An arginine sits right beside an aspartate on one helix of this target, placing opposite charges side by side in the binding site. The target is a DUF7660 domain-containing protein from Bradyrhizobium, possibly just one domain of it, and the binder is an antibody Fv.

Target sequence: MGADMSHRLIDAAPSNASELSAYVESLREHLLAHPEEWEQVTLDQYLEAFAAVLRDHQGPSSLGQSRLLDGHERESMPYAVLARLLHAASIYE

Starting design: VH: QVQLQQSGPEVVKPGASVKMSCKASGYIFSHYQIHWVRQKPGQGLDWIGYILPKVDLTDYDEKFKGKATLTSDTSTSTAYMELSSLRSEDTAVYYCARRGRRKLTGRAFLYWGQGTLVTVSS VL: DIVMTQSPDSLAVSLGERVTMNCKSSQSLYDSFDKKYDLAWYQQKPGQSPKLLIYWASNRLSGVPDRFSGSGSGTDFTLTISSVQAEDVAVYYCQQSYYLYTFGGGTKLEIK

Predicted complex (target, then binder):
């Protein structure tokens, strides 16, 4: 049950706002069910870790392109990238 | 105590691929990036890229894109690097390394594997 | 890309001498997120993996002898060994981590 929930978060690739909303709700449910799998369990810790993972993946351009876009910016919305970053923030060191 | 144990040396012919491993212990494997660094004989250190296993997030130095592929297996706490289309100039020791805790030592590489020697010869 | 330049390429000193080696980056390494310089120093002895000595330009890692110190800011950084010991024979590398990761070319230290 817990491992299956984690695998769903890893395999998810939201492609629109509705799918990203469902992903975020799944992430919240994961925190409630398996807090021991999280390093960042307070809102302060989570927000700081999310800022850190974004900072570590900034692009060289002042125009804000992330290195995480894999060259598919026009064909896929960054929802899947954002989902991956939201998940990483739960544990980012 | 954190340990990174790398696979043994490889001797391969030009054009081949090689896949090496970095087995981690002493910490929660999926929570930390594993970095890879190349050192050619008698030369300095070149950063290759990293993987964050929890979310399968990778990033590479531009000169290694298409050359190196980073993967991991959380069930065995092992990170992998595959190098493709090997040439003689790819002969090097390849290290895996892990950062310390971000708030304690920043982005510095605190833990290092012992290195894997890859020799590309005909 | 951030270019890291170390000098000198090599040096030889007597036991007990003070050694200074330099690392210059092509742009500032000040990270406003952490309020630190993203600069580290590593020691690599012959046949061994690199070892972290200094992080955030001037913070000595626990267990590193206090004869090692780091200093500098902006683009100019220095590693100092106050009294060289025989076991300090190694190549020393600086590393930036402000944008991706780049190592300097190294400074080889020998005992004459």

Every structure and binding outcome here comes from computation, and none is measured. Numbering runs sequentially along each chain. Antibody residues carry VH or VL, and unlabelled residues belong to the target. Each step is compared with the working design, the best so far.

Q: VH D56, in CDR-H2, grazes R84, while VH R99, in CDR-H3, forms a salt bridge with D56 and hydrogen-bonds to the E93 backbone. What do VH D56→E and VH R99→K do?

A: The modelled interaction is about the same, so the starting design stays. VH K99 merely brushes Y92, while VH E56 reaches I10, which may offset the lost bonds.

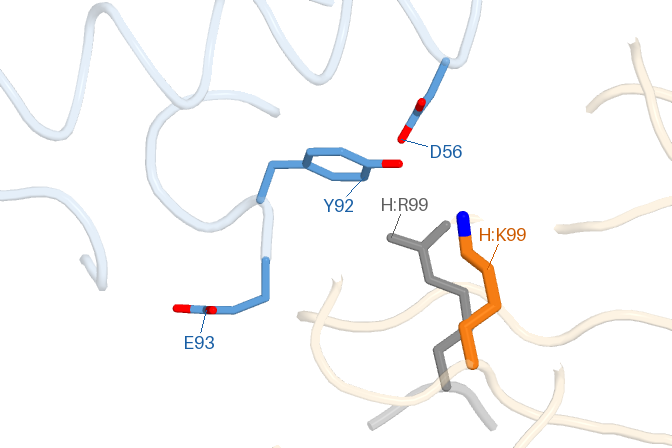
VH R99→K near D56, Y92 and E93, with the old side chain gray, the new one orange and target residues blue. Only one of the repeated predictions is pictured each time, with dashes for its possible hydrogen bonds; a bond that most other predictions lack is treated as absent in the text.

Q: VH Y50, in CDR-H2, rests against H57 and hydrogen-bonds to it. How does VH Y50→E fare?

A: It is predicted to be harmless, but is not adopted. The glutamate hardly reaches H57. New contacts elsewhere, including a salt bridge from VH K65 to D70, may compensate.

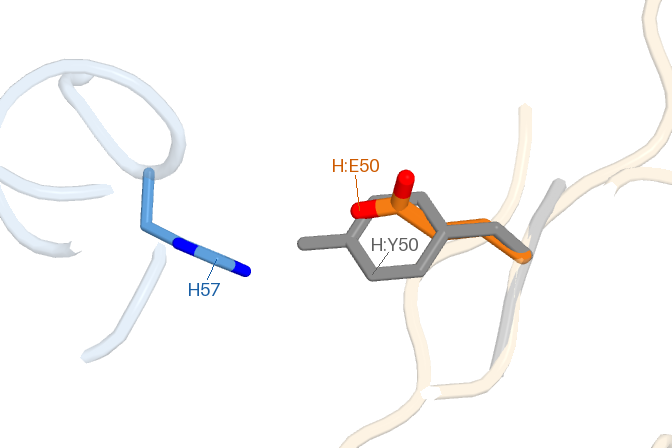
VH Y50→E beside H57.

Q: VH R102, in CDR-H3, pairs with E48, touches A52 and E93, and bonds to the Y92 backbone. VL S97, in CDR-L3, skims R55. What follows from VH R102→K and VL S97→G?

A: The predicted effect is neutral, and neither is kept. The antibody repositions and VL G97 has no steady contact, but the lysine still pairs with E48 and touches E93. Keeping the positive charge probably suffices here.

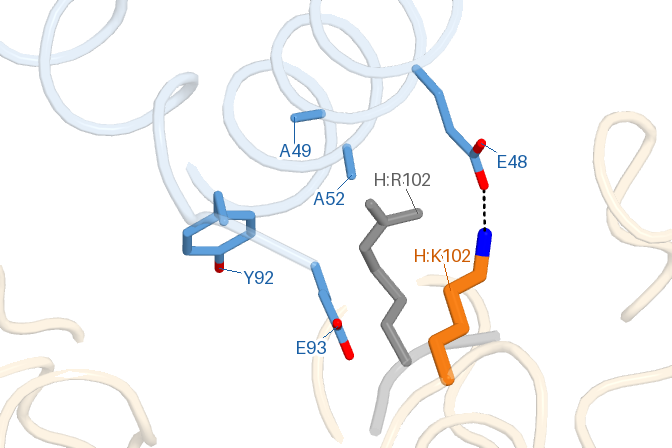
VH R102→K with E48, A52, Y92 and E93.

Q: VH H31, in CDR-H1, hydrogen-bonds to E39 and touches I91. The backbone of VL Y98, in CDR-L3, bonds to R55. What about VH H31→M with VL Y98→T?

A: The modelled interface deteriorates, and both are dropped. Methionine touches E37, E39 and I91 without the hydrogen bond, and threonine only grazes R55. Either lost bond could be responsible.

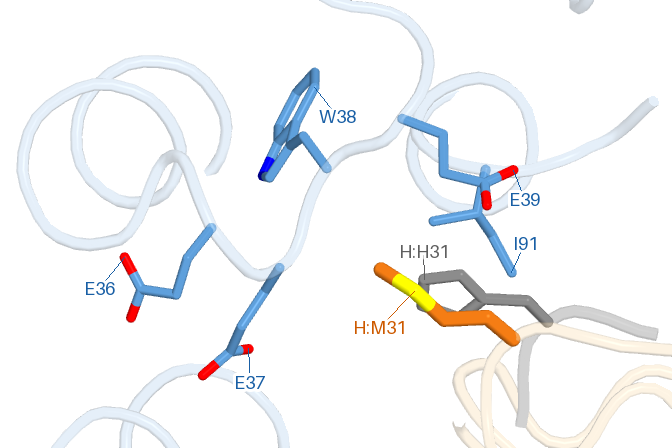
VH H31→M near E37, E39 and I91.

Q: VH H31 meets E39 and I91, and VH K54, in CDR-H2, also leans on I91. What happens with VH H31→K and VH K54→F?

A: The design is predicted to bind more tightly, and both substitutions enter the working design. VH K31 forms a salt bridge with E39, while VH F54 spreads across H87, A88 and I91. A positive charge by an acid and a ring on a largely nonpolar helix face both make sense, though their contributions cannot be separated.

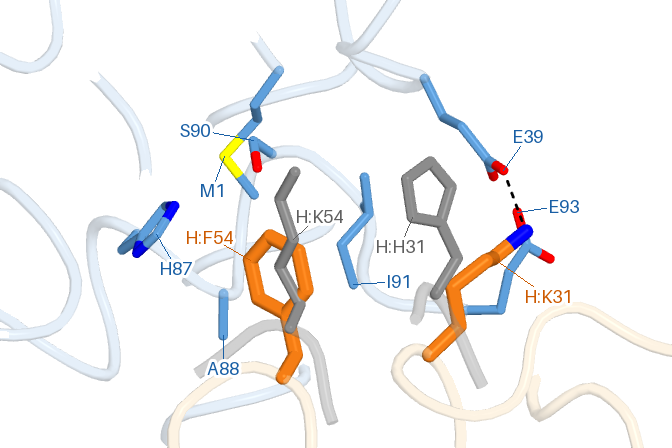
VH K54→F and VH H31→K with E39, H87, A88 and I91.

Q: VH Q33, in CDR-H1, hydrogen-bonds to Y92, and VH F54 covers H87, A88 and I91. Where do VH Q33→R and VH F54→N lead?

A: Predicted binding holds roughly level, so the working design stands. VH N54 trades the helix patch for I10, while VH R33 keeps the Y92 bond and adds a salt bridge to D56. A gain may be cancelling a loss.

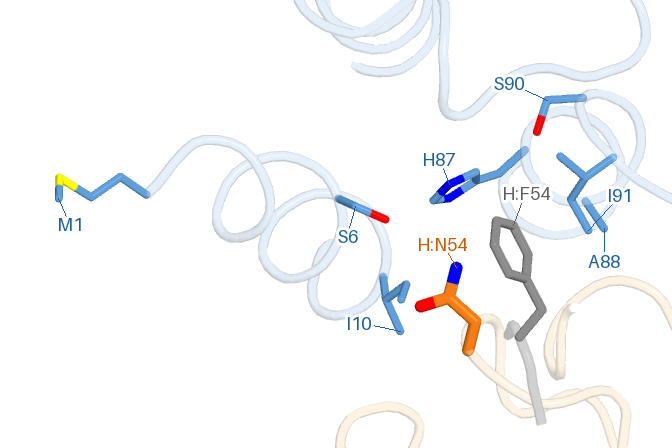
VH F54→N near I10, H87, A88 and I91.

Q: VH Q33 still bonds to Y92. What does VH Q33→D do alone?

A: The modelled interaction gets much stronger, and the substitution is carried forward. Aspartate lies against H57 and hydrogen-bonds to it, as VH Y50 gives up its own bond there. Meanwhile VH R102 replaces VH R99 in pairing with D56. The short acid probably suits the histidine and may help arrange the nearby CDR-H3 arginines.

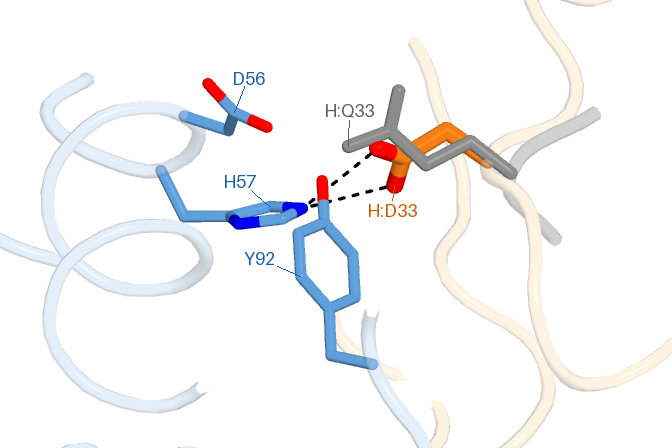
VH Q33→D with D56, H57 and Y92.

Q: VH D33 bonds to H57, which VH L57, in CDR-H2, also touches. What comes of VH D33→Q with VH L57→R?

A: The predicted effect is strongly negative, and neither is retained. Glutamine still bonds to H57 but no longer nestles against it, while arginine bonds to the backbone of H57 and G59. Undoing the previous step probably explains much of the loss, suggesting that a hydrogen bond to H57 is not enough.

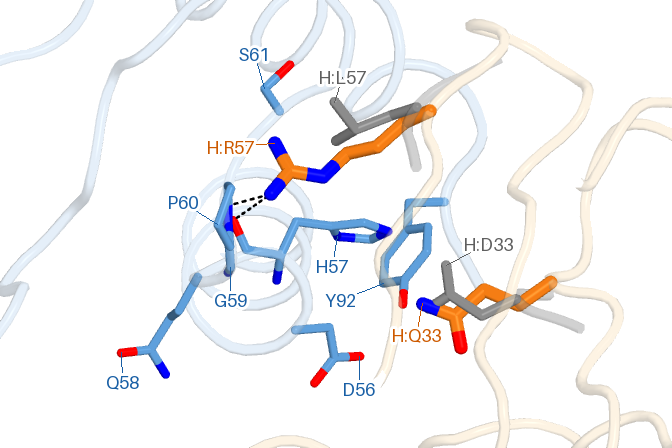
VH L57→R and VH D33→Q near H57, G59 and S61.

Q: VL D38, in CDR-L1, forms a salt bridge with R55, and VL Y98 bonds to it through its backbone. How do VL D38→Y and VL Y98→H fare?

A: The pair is predicted to be harmful and is set aside. Neither new residue holds a steady target contact, and VH R102 loses D56. Loosening the hold on R55 is the likely cost.

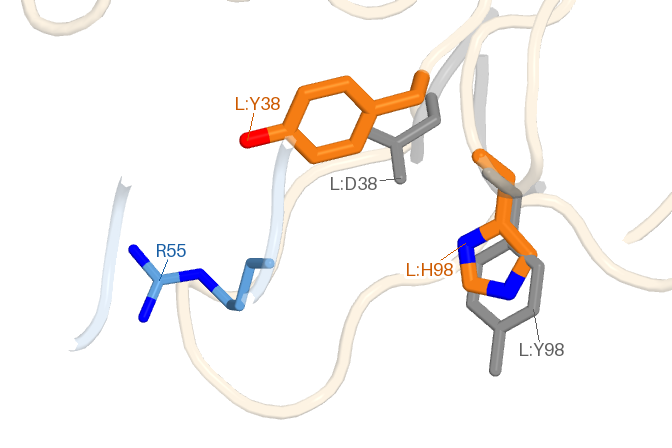
VL D38→Y and VL Y98→H around R55.

Q: VH R99 now bonds to Y92 and the E93 backbone. VL F33, in CDR-L1, covers A51, A52 and R55. What is the effect of VH R99→K with VL F33→Y?

A: The modelled interaction gets weaker, so both are discarded. Lysine only skims D56, and tyrosine bonds to the A52 backbone but leaves R55. The same lysine was tolerated in the first step, so either the tyrosine is costly or the arginine matters more in the rearranged interface.

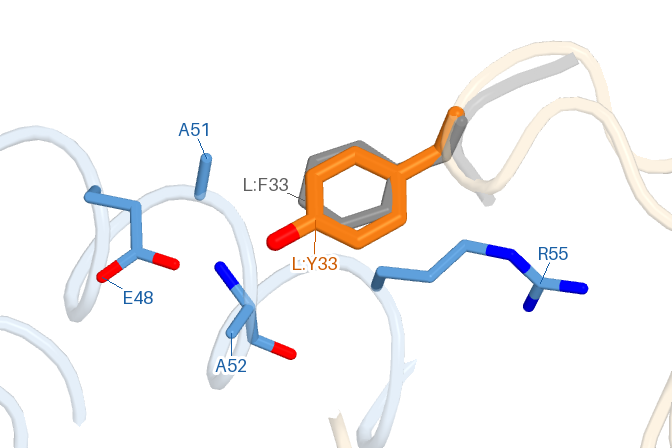
VL F33→Y with A51, A52 and R55.

Q: What if VH R99→G alone removes the side chain that bonds to Y92 and E93?

A: The design is predicted to bind more weakly, and arginine stays. Glycine makes no lasting contact, and VH R102 sits less closely against D56. In this design, the arginine's reach to the target's C-terminus appears useful.

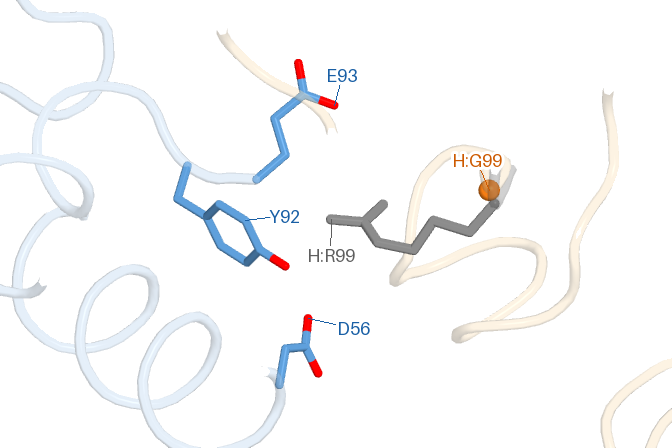
VH R99→G near D56, Y92 and E93.

Q: The backbone of VH D56 bonds to R84, and VL D31, in CDR-L1, pairs with R55. What do VH D56→Y and VL D31→Y bring?

A: The modelled interface deteriorates sharply, and neither is kept. VH Y56 preserves the backbone bond, whereas VL Y31 touches R55 without a salt bridge. That lost charge pair is the likelier cause, though it is not isolated.

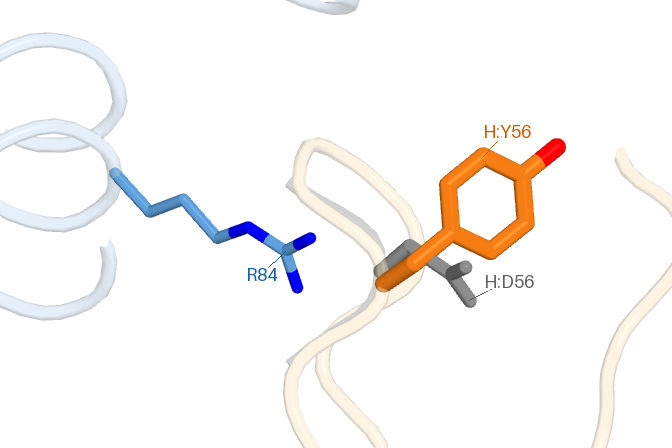
VH D56→Y beside R84.

Q: VH L52, in CDR-H2, lightly brushes V53, H57, A88 and Y92. How does VH L52→N turn out?

A: The predicted effect is negative, so leucine remains. Asparagine grazes only H57 and Y92, and the links from VH Y32 to E93 and VH R102 to D56 disappear. A polar amide may be a poor fit for this mostly nonpolar spot.

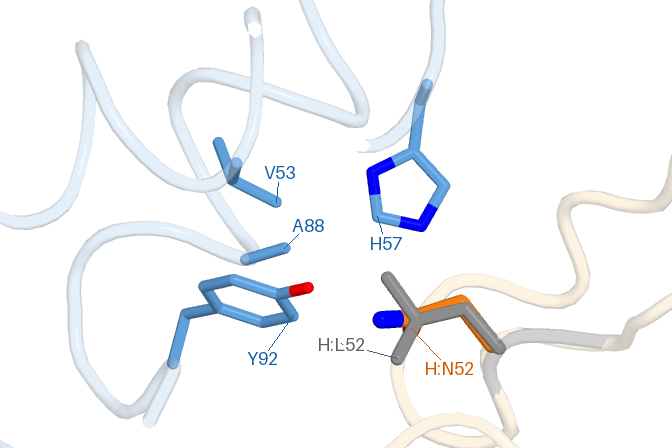
VH L52→N among V53, H57, A88 and Y92.

Q: VH Y32, in CDR-H1, hydrogen-bonds to E93, and VL F33 lies over A51, A52 and R55. What about VH Y32→K with VL F33→K?

A: Modelled binding weakens, and both are left behind. VH K32 scarcely reaches E93, and VL K33 just brushes A51. Either could be costly: one forfeits a hydrogen bond, and the other puts a positive charge near R55 in place of a ring.

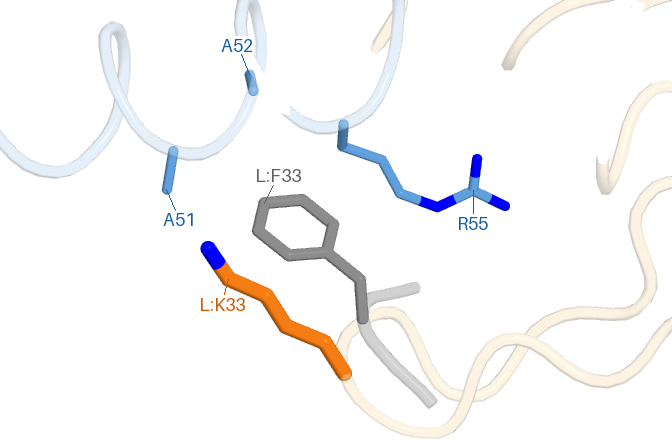
VL F33→K near A51, A52 and R55.

Q: VH K31 now forms salt bridges with E39 and E93 and touches I91, while VH Y50 rests on H57. What follows from VH K31→W and VH Y50→H?

A: The combination is predicted to be harmful and is not adopted. Tryptophan touches E39 and I91 but cannot pair charges, and histidine only skims D56 and H57. Either loss may contribute.

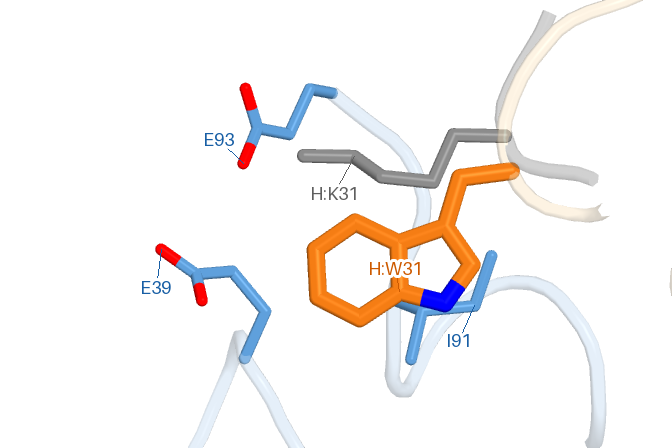
VH K31→W with E39, I91 and E93.

Q: VH K31 pairs with E39 and E93, and VH L52 sits loosely by V53, H57, A88 and Y92. What happens with VH K31→H and VH L52→F?

A: The modelled interaction changes little, leaving the working design as it is. Histidine keeps contact with E39 and I91 without salt bridges, while phenylalanine presses more firmly on the leucine's neighbours. Better filling may offset the lost charge, or that charge may matter little.

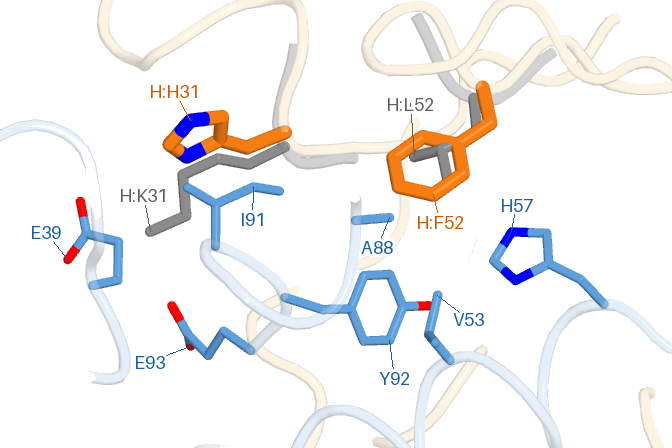
VH L52→F and VH K31→H with E39, V53, H57, A88, I91 and Y92.

Q: VH K31 pairs with E39 and E93, and VL D31 with R55. Where do VH K31→V and VL D31→E lead?

A: The design is predicted to bind far more weakly, and both are rejected. The antibody settles differently, with valine against A88 and I91 and glutamate touching R55 without a salt bridge. Glutamate keeps the charge, so its extra length may be the problem, though valine could also drive the shift.

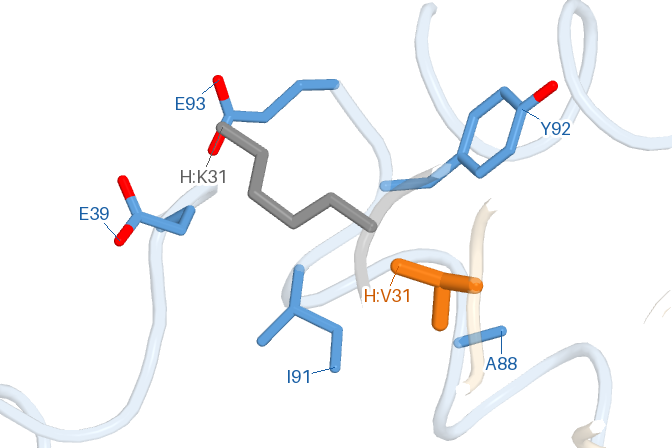
VH K31→V near E39, A88, I91 and E93.

Q: VH F54 covers H87, A88 and I91, and VL Y99, in CDR-L3, touches G59. What do VH F54→Y and VL Y99→E do?

A: The modelled interface deteriorates, so neither is carried forward. VH Y54 covers the same patch, while VL E99 loses steady contact. That points tentatively to the VL substitution, although the added hydroxyl is not tested alone.

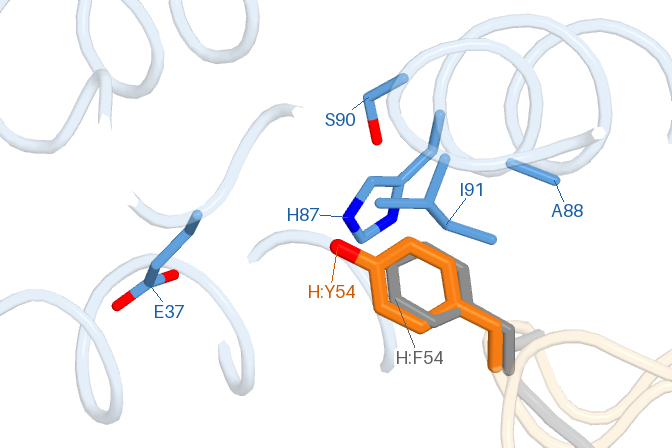
VH F54→Y with H87, A88 and I91.

The best design overall comes from the seventh step and carries VH H31→K, VH Q33→D and VH K54→F. It is predicted to bind much more tightly than the start, with a confidently modelled interface.

Final design: VH: QVQLQQSGPEVVKPGASVKMSCKASGYIFSKYDIHWVRQKPGQGLDWIGYILPFVDLTDYDEKFKGKATLTSDTSTSTAYMELSSLRSEDTAVYYCARRGRRKLTGRAFLYWGQGTLVTVSS VL: DIVMTQSPDSLAVSLGERVTMNCKSSQSLYDSFDKKYDLAWYQQKPGQSPKLLIYWASNRLSGVPDRFSGSGSGTDFTLTISSVQAEDVAVYYCQQSYYLYTFGGGTKLEIK

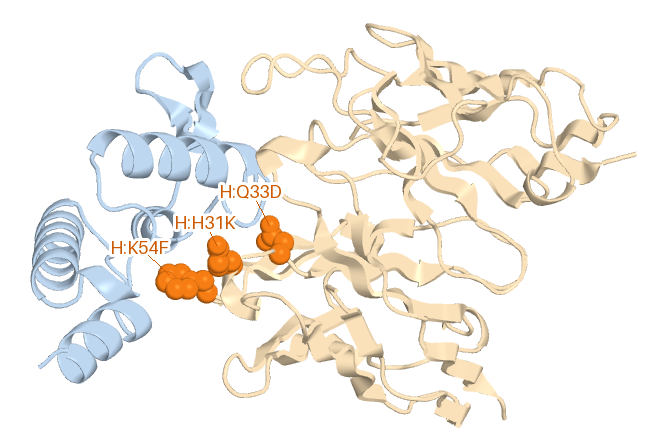
The final complex, with the target pale blue, the binder pale orange and side chains that differ from the start as orange spheres.

The predictions favor a binder that matches the target's neighbouring charges. Aspartates at VL 31 and VL 38 meet R55, with phenylalanine at VL 33 alongside, while VH R102 and VH R107 pair with D56. The clearest single gain is aspartate at VH 33, facing H57. Arginine at VH 99 holds Y92 and E93, and a nonpolar residue is preferred at VH 52. Lysine at VH 31, by E39 and E93, and phenylalanine at VH 54, over H87, A88 and I91, are favored together, though neither is shown to be essential.

The predictions argue against glycine at VH 99 and asparagine at VH 52. They also discourage disturbing the VL residues around R55, even with an aspartate-to-glutamate swap, although that evidence comes entirely from paired substitutions.